# A nanobody against a bacterial transporter

Target sequence: MNSQANNPLHGVTLEKMLVALVDYYGWIGLGNLIRINCFNKDPSIKSSLKFLRKTPWARMQVEQLYLDSVNKPNFVQPNQVSGS

Starting nanobody: QVQLVESGGGLVQAGDSLRLSCAASGRTLKGYQMGWFRQALGKEREFVAVIFSYGSLTYYTDSVKGRFTISRDNAKNTVYLQMNSLKPEDTAVYYCARVSSPGVDDPEEASEYDYWGQGTQVTVSS

The two are predicted to dock like this:
């Protein structure tokens, strides 16, 4: 009964993940890592969220990149529910 | 400028396994989405599997889930399709394909892929 999930996705919306990734990598860096059109053609948070919310195969790449990024230097995690 | 060559096809019995290879020359496959499609006689080409650019994440058409595995070896510039528990319905010419930049909207859509191999025949007899 111990610690809950140490899941970095807990309490983090897709929008918050995307904002954090764009802040860290920039649109160019993000689009080179995850090659989907919404990151490479006139990218914006709004248009990218619209696509990602309906597109599980794209969303899982974003989630994996977020998980791989949370311990990198200077990566700023969005507001998490439990104390950090 | 990339040439893709599939190999490993053949005639097998239902229930057998077969591994297809897709070797690339001219350009690296590292970091690009790669897909496998198949076309049975008299049918349209259909999506089988994709390996995505990030995370080695994969996605499959429902009829092959749990039986087929797509993988990539960047050192050999090669993509594989491991096909287990083959069925007569899997009989087709299998093609590998690569997406070019900037990216994709639909990995199941053949028109999203710019480079194609010539194909390798897989025939599964009952």
């Amino acid at each position: 009964m111990n610690s809950q999930a140490n899941n970095p996705l807990h309490g983090v919306t897709l929008e918050k993940m995307l904002v954090a990734l764009v802040d860290y990598y920039g649109w160019i860096g993000l689009g080179n890592l995850i090659r989907i059109n919404c990151f490479n053609k006139d990218p914006s948070i709004k248009s990218s969220l619209k696509f990602l919310r309906k597109t599980p195969w794209a969303r899982m790449q974003v989630e994996q990149l977020y998980l791989d990024s949370v311990n990198k230097p200077n990566f700023v995690q969005p507001n998490q529910v439990s104390g950090s | 400028q990339v040439q893709l060559v599939e190999s490993g096809g053949g005639l097998v019995q239902a229930g057998d396994s077969l591994r297809l290879s897709c070797a690339a020359s001219g350009r690296t496959l590292k970091g690009y989405q790669m897909g496998w499609f198949r076309q049975a006689l008299g049918k349209e080409r259909e999506f089988v599997a994709v390996i995505f650019s990030y995370g080695s994440l994969t996605y499959y058409t429902d009829s092959v889930k749990g039986r087929f595995t797509i993988s990539r070896d960047n050192a050999k510039n090669t993509v594989y399709l491991q096909m287990n528990s083959l069925k007569p319905e899997d009989t087709a010419v299998y093609y590998c394909a690569r997406v070019s930049s900037p990216g994709v909207d639909d990995p199941e859509e053949a028109s999203e892929y710019d480079y194609w191999g010539q194909g390798t025949q897989v025939t599964v007899s009952s």

The site on this bacterial transporter is mostly helical, with a short loop at target Arg35 and Ile36. The nanobody's CDR2 lies against target Leu33 and a helix running from Trp57 to Asp68. Its CDR3 reaches target Arg35, Asn37 and Asn40, and also meets Trp57. Residues are numbered sequentially along each chain, not by an antibody scheme.

All structures and effects here are computed, and none has been confirmed by experiment. Each step makes one or more substitutions in the working design, the best nanobody so far, and is judged against it.

## Around target Trp57

If we swap in Phe52Met, does the nanobody hold the target any differently? Yes, it is predicted to lose much of its hold. In CDR2, Phe52 rests against target Trp57 and Gln61, whereas the methionine variant has no reliable docked structure. Methionine is also hydrophobic, so the position probably needs something more specific, such as a flat, rigid ring.

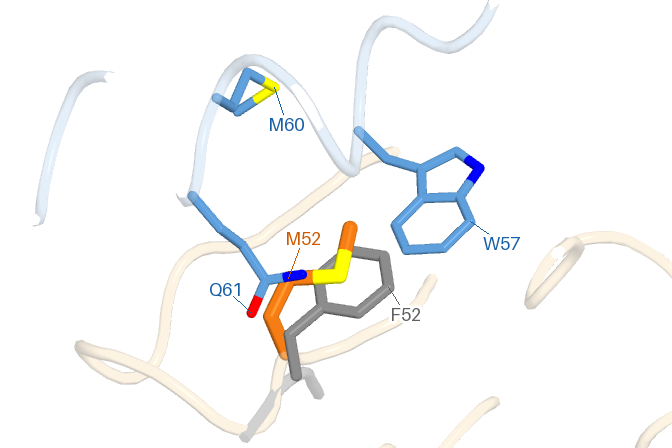
Phe52Met near target Trp57, Met60 and Gln61, with the old side chain gray, the new one orange and target residues blue. Each close-up shows one of several predicted models, with close polar atoms joined by dashes; the description keeps to bonds found in a majority of the models.

How does Val104Lys compare with the working design? Its predicted affinity falls far short. Val104, in CDR3, touches target Trp57 while its backbone hydrogen-bonds to that of target Asn37. With lysine, no binding arrangement emerges with confidence. A long, charged side chain seems a poor substitute for a compact hydrophobic one where the backbones come so close.

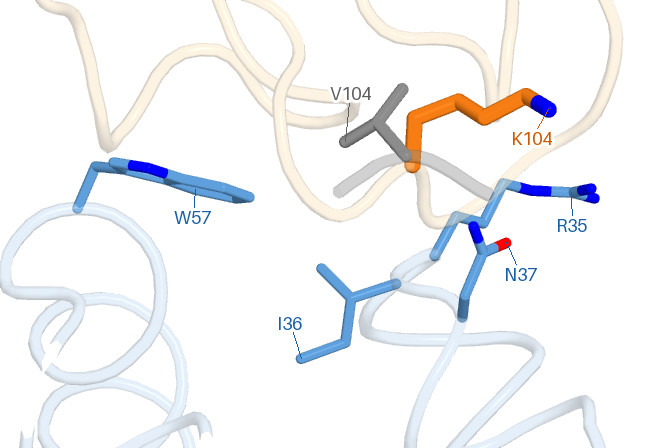
Val104Lys laid onto the earlier pose, with target Arg35, Ile36, Asn37 and Trp57.

How would Pro107His change engagement with the target? It greatly weakens it in the prediction. Pro107 is another CDR3 residue lying against target Trp57, and the histidine variant cannot be placed dependably. The larger, more polar ring may not fit this hydrophobic contact.

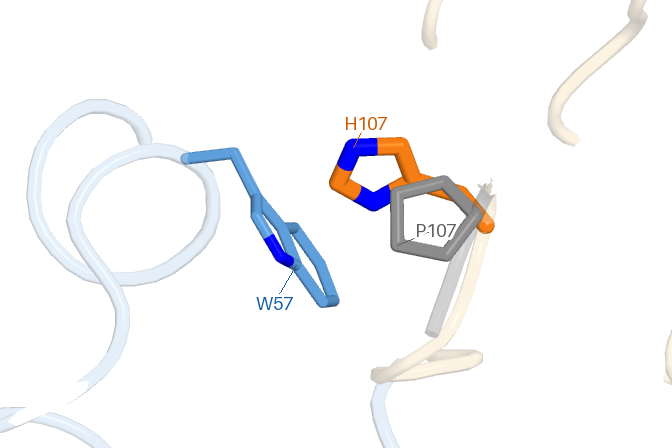
Pro107His laid onto the earlier pose, beside target Trp57.

## The target loop at Arg35 and Ile36

Is binding impaired by Gly103Tyr? Not at all; predicted binding is enhanced, and this variant becomes the working design. Gly103 offers only a backbone hydrogen bond to target Asn37. Tyrosine gives that up but lays its side chain against target Arg35, Ile36 and Asn40. Elsewhere, binder Leu57 reaches target Gln64 and binder Pro102 trades target Lys41 for Arg35, while binder Ser53 loses its grip on Arg35. The gain plausibly comes from covering surface that glycine leaves bare.

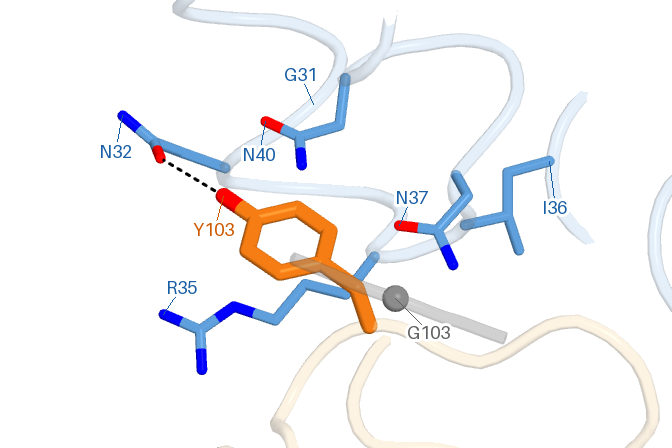
Gly103Tyr with target Arg35, Ile36, Asn37 and Asn40.

True or false: Tyr103Leu would cost the nanobody some binding. True, the model expects a loss, so tyrosine stays. Leucine touches the same target residues, Arg35, Ile36 and Asn40, and binder Tyr59 gains contact with target Met60. However, the backbones of binder Gly31 and Val104 lose their hydrogen bonds to target Arg35, and Val104 leaves target Trp57. Position 103 thus appears to influence how its neighbors sit.

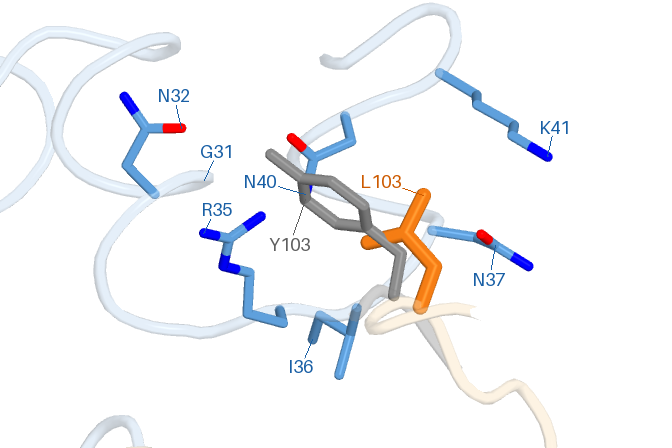
Tyr103Leu with target Arg35, Ile36, Asn40 and Lys41.

With Ser53Arg/Tyr103Pro/Pro107Val, would the nanobody hold on more firmly? No, far less firmly by the prediction. Before the change, Ser53 only grazes target Leu33 and Arg35, Tyr103 covers the target loop, and Pro107 meets target Trp57. Afterward there is no trustworthy complex to inspect. A new arginine near target Arg35 could be repelled, but this step cannot separate the substitutions.

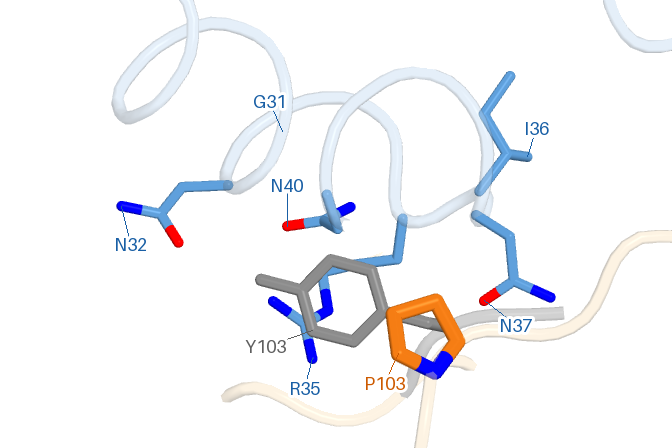
Tyr103Pro with target Arg35, Ile36, Asn37 and Asn40.

If we introduce Gln33Ala/Leu57Thr/Tyr103Ala, does the hold change? Yes, the modelled hold is weaker. Every side chain shrinks: binder position 33, in CDR1, loses a faint touch on target Arg35, Thr57 keeps target Met60 and Gln61 but misses Gln64, and Ala103 keeps target Arg35 and Ile36 but misses Asn40. Binder Val104 also leaves target Trp57. Binder Asp105 gains contacts with target Phe51 and the Asn37 backbone, which apparently do not make up for the combined losses.

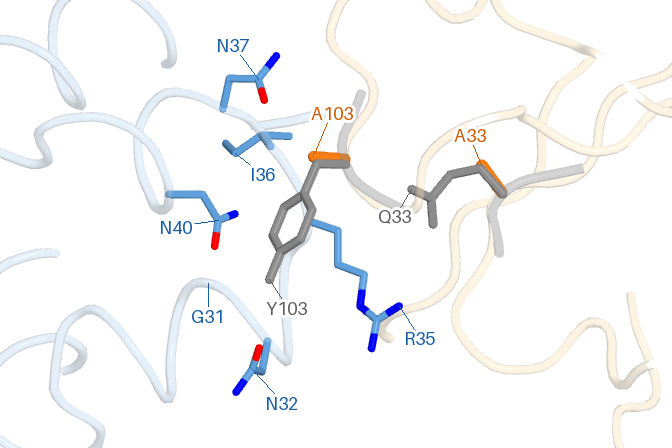
Tyr103Ala and Gln33Ala with target Arg35, Ile36 and Asn40.

## CDR2 and CDR3 across the site

Where does Phe52Val/Leu57Asp/Val104His stand against the working design? Far below it in computed affinity, with no convincing docked structure. The changes remove the ring facing target Trp57 and Gln61, put a charge where leucine meets target Met60, Gln61 and Gln64, and enlarge the valine beside target Trp57. Any of these disruptions to hydrophobic packing could be responsible.

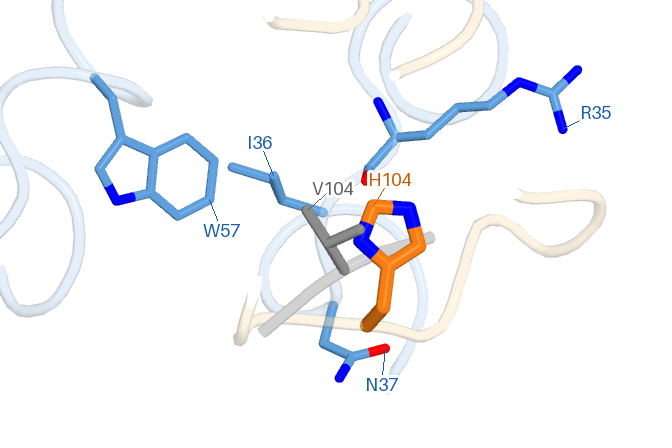
Val104His with target Arg35, Ile36, Asn37 and Trp57.

What does Asp105Arg do to engagement? It is predicted to weaken it sharply. Asp105, in CDR3, sits against target Asn37 and hydrogen-bonds to it. Arginine instead ends up against target Arg35, bringing positive charges together, and the nanobody shifts. Binder Asp106 gains target Trp57, but binder Tyr54 loses target Leu33 and Ile34, and binder Gly31 loses its bond to target Arg35. Losing the Asn37 hydrogen bond probably matters, and repulsion may add to the cost.

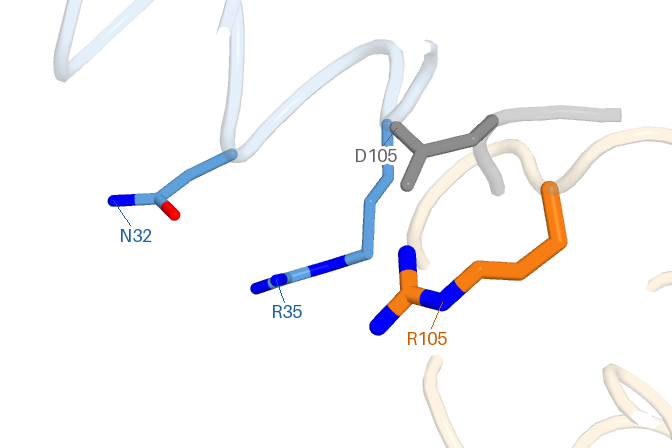
Asp105Arg near target Asn32 and Arg35, with the old binder laid onto the new pose.

Does Ser53Arg alone impair binding? Yes, the predicted impairment is large. Where serine scarcely meets the target, arginine hydrogen-bonds to the backbone of target Asn32 and presses against target Arg35, a like charge. Binder Gly31 loses its hydrogen bond to that arginine, and binder Asp105 no longer nestles against target Asn37. Crowding and repulsion likely outweigh the new bond. This substitution could by itself account for the earlier result with Ser53Arg/Tyr103Pro/Pro107Val.

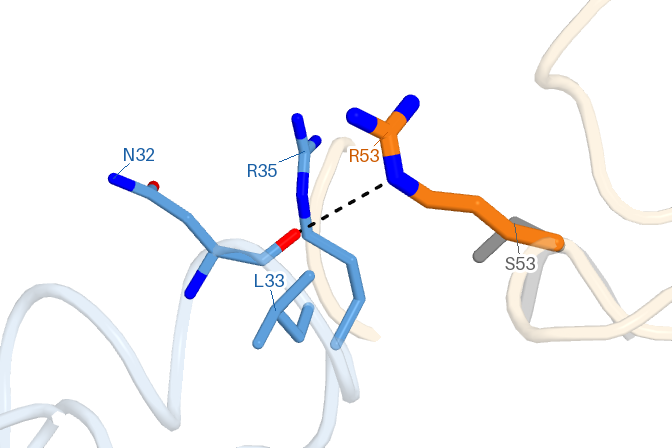
Ser53Arg with target Asn32, Leu33 and Arg35.

True or false: Phe52Tyr would give up some binding. True, and the computed loss is large. Tyrosine keeps the ring that faces target Trp57 and Gln61 and adds only a hydroxyl, yet the variant has no dependable placement. Taken with methionine, this suggests a close fit to phenylalanine, with little room for a polar tip.

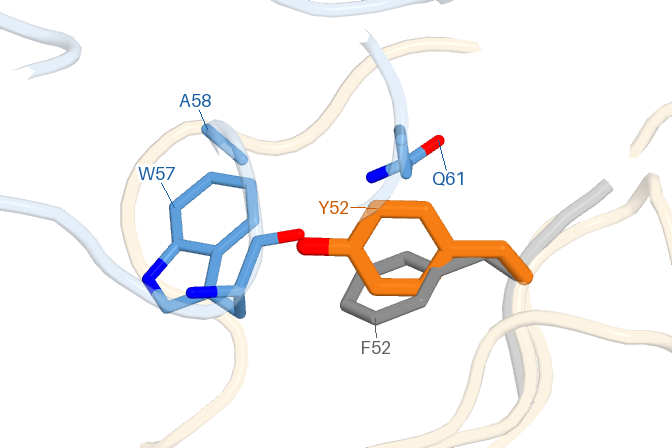
Phe52Tyr laid onto the earlier pose, with target Trp57, Ala58 and Gln61.

Would Tyr54Asn give a firmer hold? No, a much looser one is predicted. Tyr54, in CDR2, spreads over target Leu33, Ile34, Gln64 and Leu65 and hydrogen-bonds to target Asp68. The asparagine variant yields no credible complex. Asparagine can donate a hydrogen bond too, but it presumably lacks the reach and the broad surface needed here.

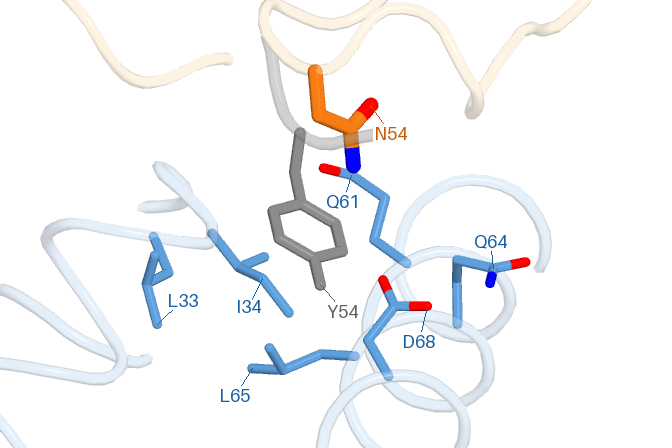
Tyr54Asn laid onto the earlier pose, with target Leu33, Ile34, Gln64, Leu65 and Asp68.

If we swap in Leu57Ile/Tyr103His/Asp105Asn, does the nanobody hold on any differently? Yes, its predicted hold drops steeply, and its position on the target becomes uncertain. Each change looks mild: a moved branch beside target Met60, a smaller ring over the target loop, and a neutral partner for target Asn37. Together they are poorly tolerated, though the cause cannot be assigned to any one.

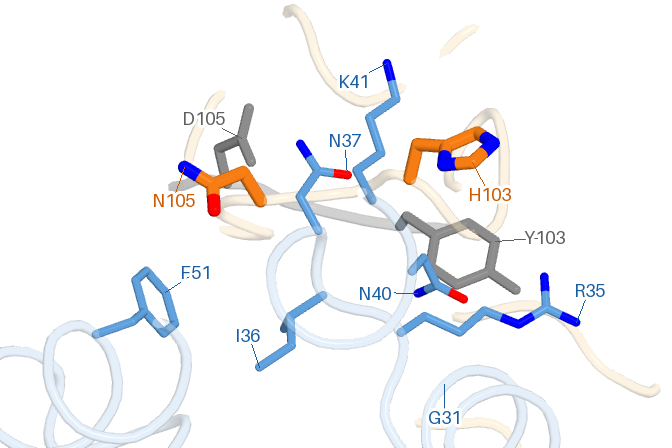
Tyr103His and Asp105Asn with target Arg35, Ile36, Asn37, Asn40 and Phe51.

## The target helix and Asn37

How does Pro107Val compare with the working design? It outperforms it in predicted affinity and is carried forward alongside Tyr103. Valine lies against target Trp57 just as proline does, and the only other change is that binder Tyr54 loses target Ile34. The contacts do not explain the gain. Given the histidine result, a small hydrophobic side chain seems to suit this spot, and valine may let the loop settle more comfortably.

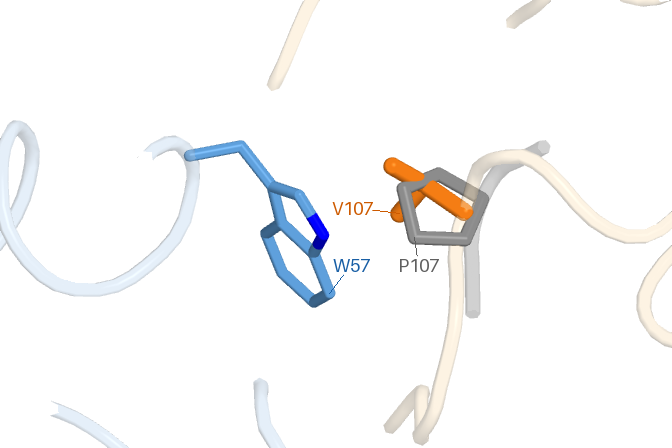
Pro107Val beside target Trp57.

With Val107 in place, how would Asp105Arg change engagement? Again the model shows a large weakening. This time arginine stays against target Asn37 but makes no hydrogen bond to it, and binder Tyr54 loses target Leu33. No close approach to target Arg35 appears, so repulsion alone is unlikely to explain both results. The missing Asn37 bond is common to both.

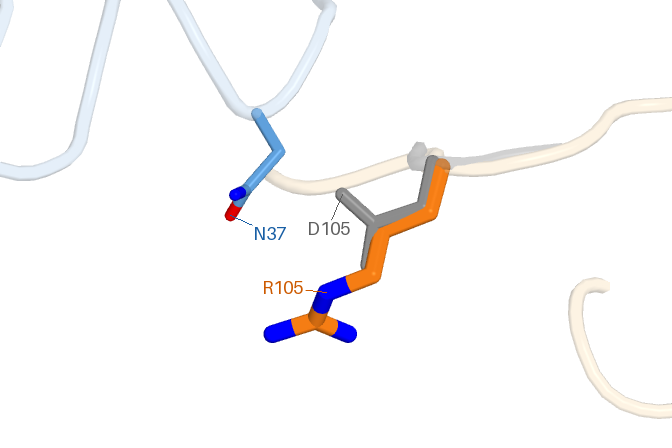
Asp105Arg beside target Asn37.

Is binding impaired by Leu57Ser? Yes, heavily, according to the prediction. Binder Leu57 spans target Met60, Gln61 and Gln64, whereas serine only brushes Gln61. In CDR3, Val104 loses target Trp57 and its backbone bond to target Asn37, although Asp105 picks up that backbone and target Phe51. Leucine's bulk appears to help seat the whole nanobody, which also fits the earlier variant containing threonine.

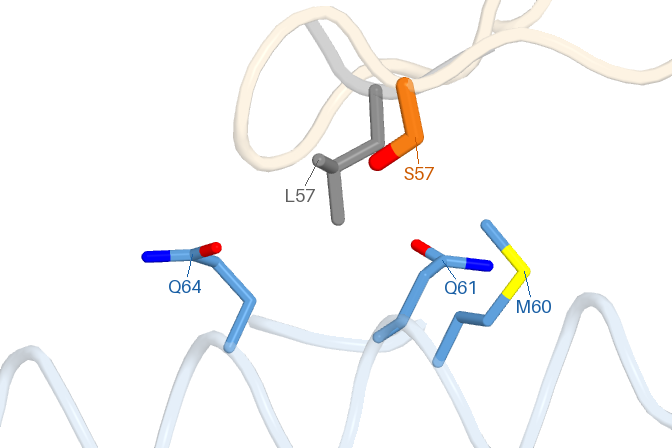
Leu57Ser with target Met60, Gln61 and Gln64.

## From target Asp68 to the Arg35 loop

True or false: Gly55Asn/Pro102Arg/Tyr103Pro would cost some binding. False; predicted binding improves, and all three substitutions enter the working design. In CDR2, Asn55 hydrogen-bonds to target Asp68, where glycine has no lasting contact. Pro103 keeps target Arg35, Ile36 and Asn40, loses tyrosine's contact with target Gly31, and adds packing and a backbone hydrogen bond at target Asn37. Arg102 only skims target Arg35, which Pro102 rests against.

The backbone of binder Ser101 also bonds to target Arg35, while that of binder Gly31 lets go. The new hydrogen bonds and a stiffening proline at 103 are plausible contributors, but no substitution can be credited alone.

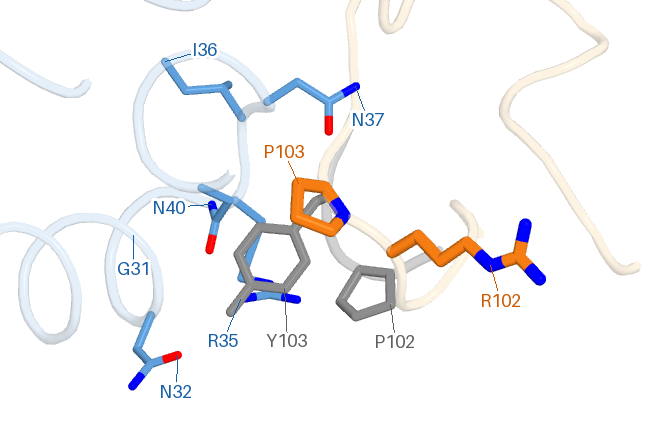
Tyr103Pro and Pro102Arg with target Arg35, Ile36, Asn37 and Asn40.

Had the nanobody carried Leu57Tyr/Thr58Ala/Asp106Phe, would it hold on more firmly? No, the computed hold is far weaker, with no reliable docked arrangement. Leu57 normally fits along the target helix, while Thr58 and Asp106 just graze target Met60 and Trp57, respectively. The new aromatic rings may crowd that helix, but their effects cannot be separated from each other or from the loss of threonine.

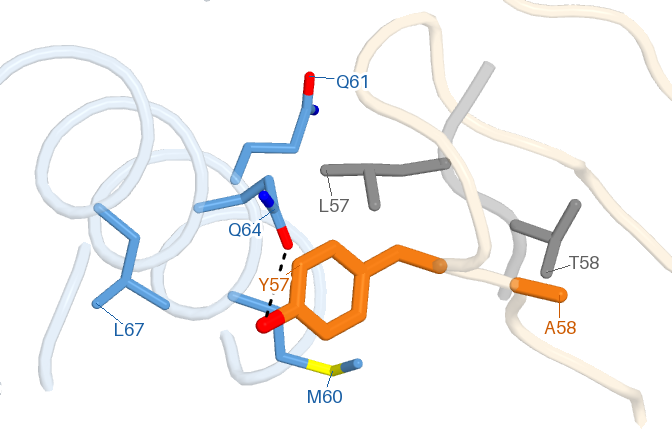
Leu57Tyr and Thr58Ala with target Met60, Gln61, Gln64 and Leu67.

If we make Gln33Ile/Ser53Leu/Pro103Ala, does the hold change? Yes, it is predicted to weaken, so the working design stands. Binder Ile33 and Leu53 lose the faint target contacts of their predecessors. Ala103 touches the same target residues as proline but lacks the backbone bond to Asn37. Binder Tyr54 also moves, leaving target Gln64, Leu65 and Asp68 for Ile34, Arg35 and a hydrogen bond to Gln61. That exchange may be costly, though which substitution drives it is unresolved.

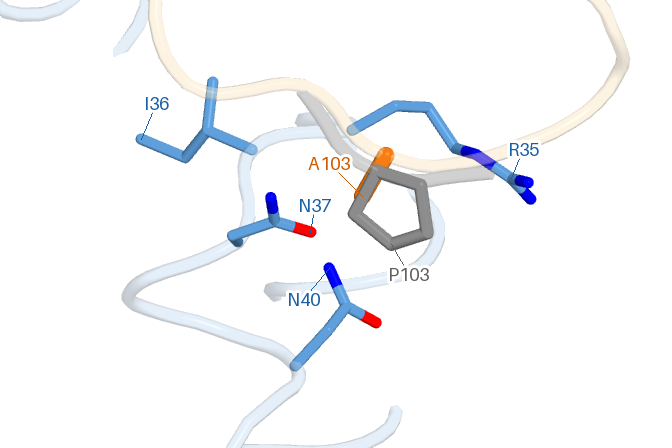
Pro103Ala with target Arg35, Ile36, Asn37 and Asn40.

## The whole interface

The best design carries Gly55Asn/Pro102Arg/Gly103Pro/Pro107Val relative to the start. Its predicted binding is far better, and its interface is modelled with confidence.

Final nanobody: QVQLVESGGGLVQAGDSLRLSCAASGRTLKGYQMGWFRQALGKEREFVAVIFSYNSLTYYTDSVKGRFTISRDNAKNTVYLQMNSLKPEDTAVYYCARVSSRPVDDVEEASEYDYWGQGTQVTVSS

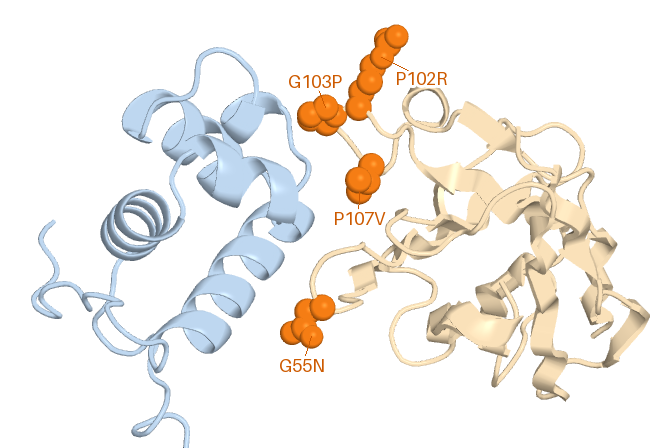
The final complex, with the target pale blue, the nanobody pale orange and side chains that differ from the start as orange spheres.

Along the target helix, the predictions favor closely fitted hydrophobic side chains on the binder: phenylalanine at 52 against Trp57 and Gln61, leucine at 57 across Met60, Gln61 and Gln64, and compact valines at 104 and 107 against Trp57. Binder Tyr59 adds contact with target Trp57 and Met60. Tyrosine at 54 supplies both a ring for target Leu33 and Leu65 and a hydrogen bond to target Asp68, a residue that binder Asn55 also engages.

Around target Arg35 and Asn37, they favor backbone hydrogen bonds from CDR3, aspartate at 105, and a side chain at 103 that covers the loop without unsettling its neighbors. Tyrosine serves there, as does proline in combination with Asn55 and Arg102.

The predictions argue against arginine at binder positions 53 and 105, lysine at 104, histidine at 107, small polar replacements at 54 and 57, and even near matches for Phe52. Positive charge seems tolerable where it makes little contact with the target, as at binder position 102.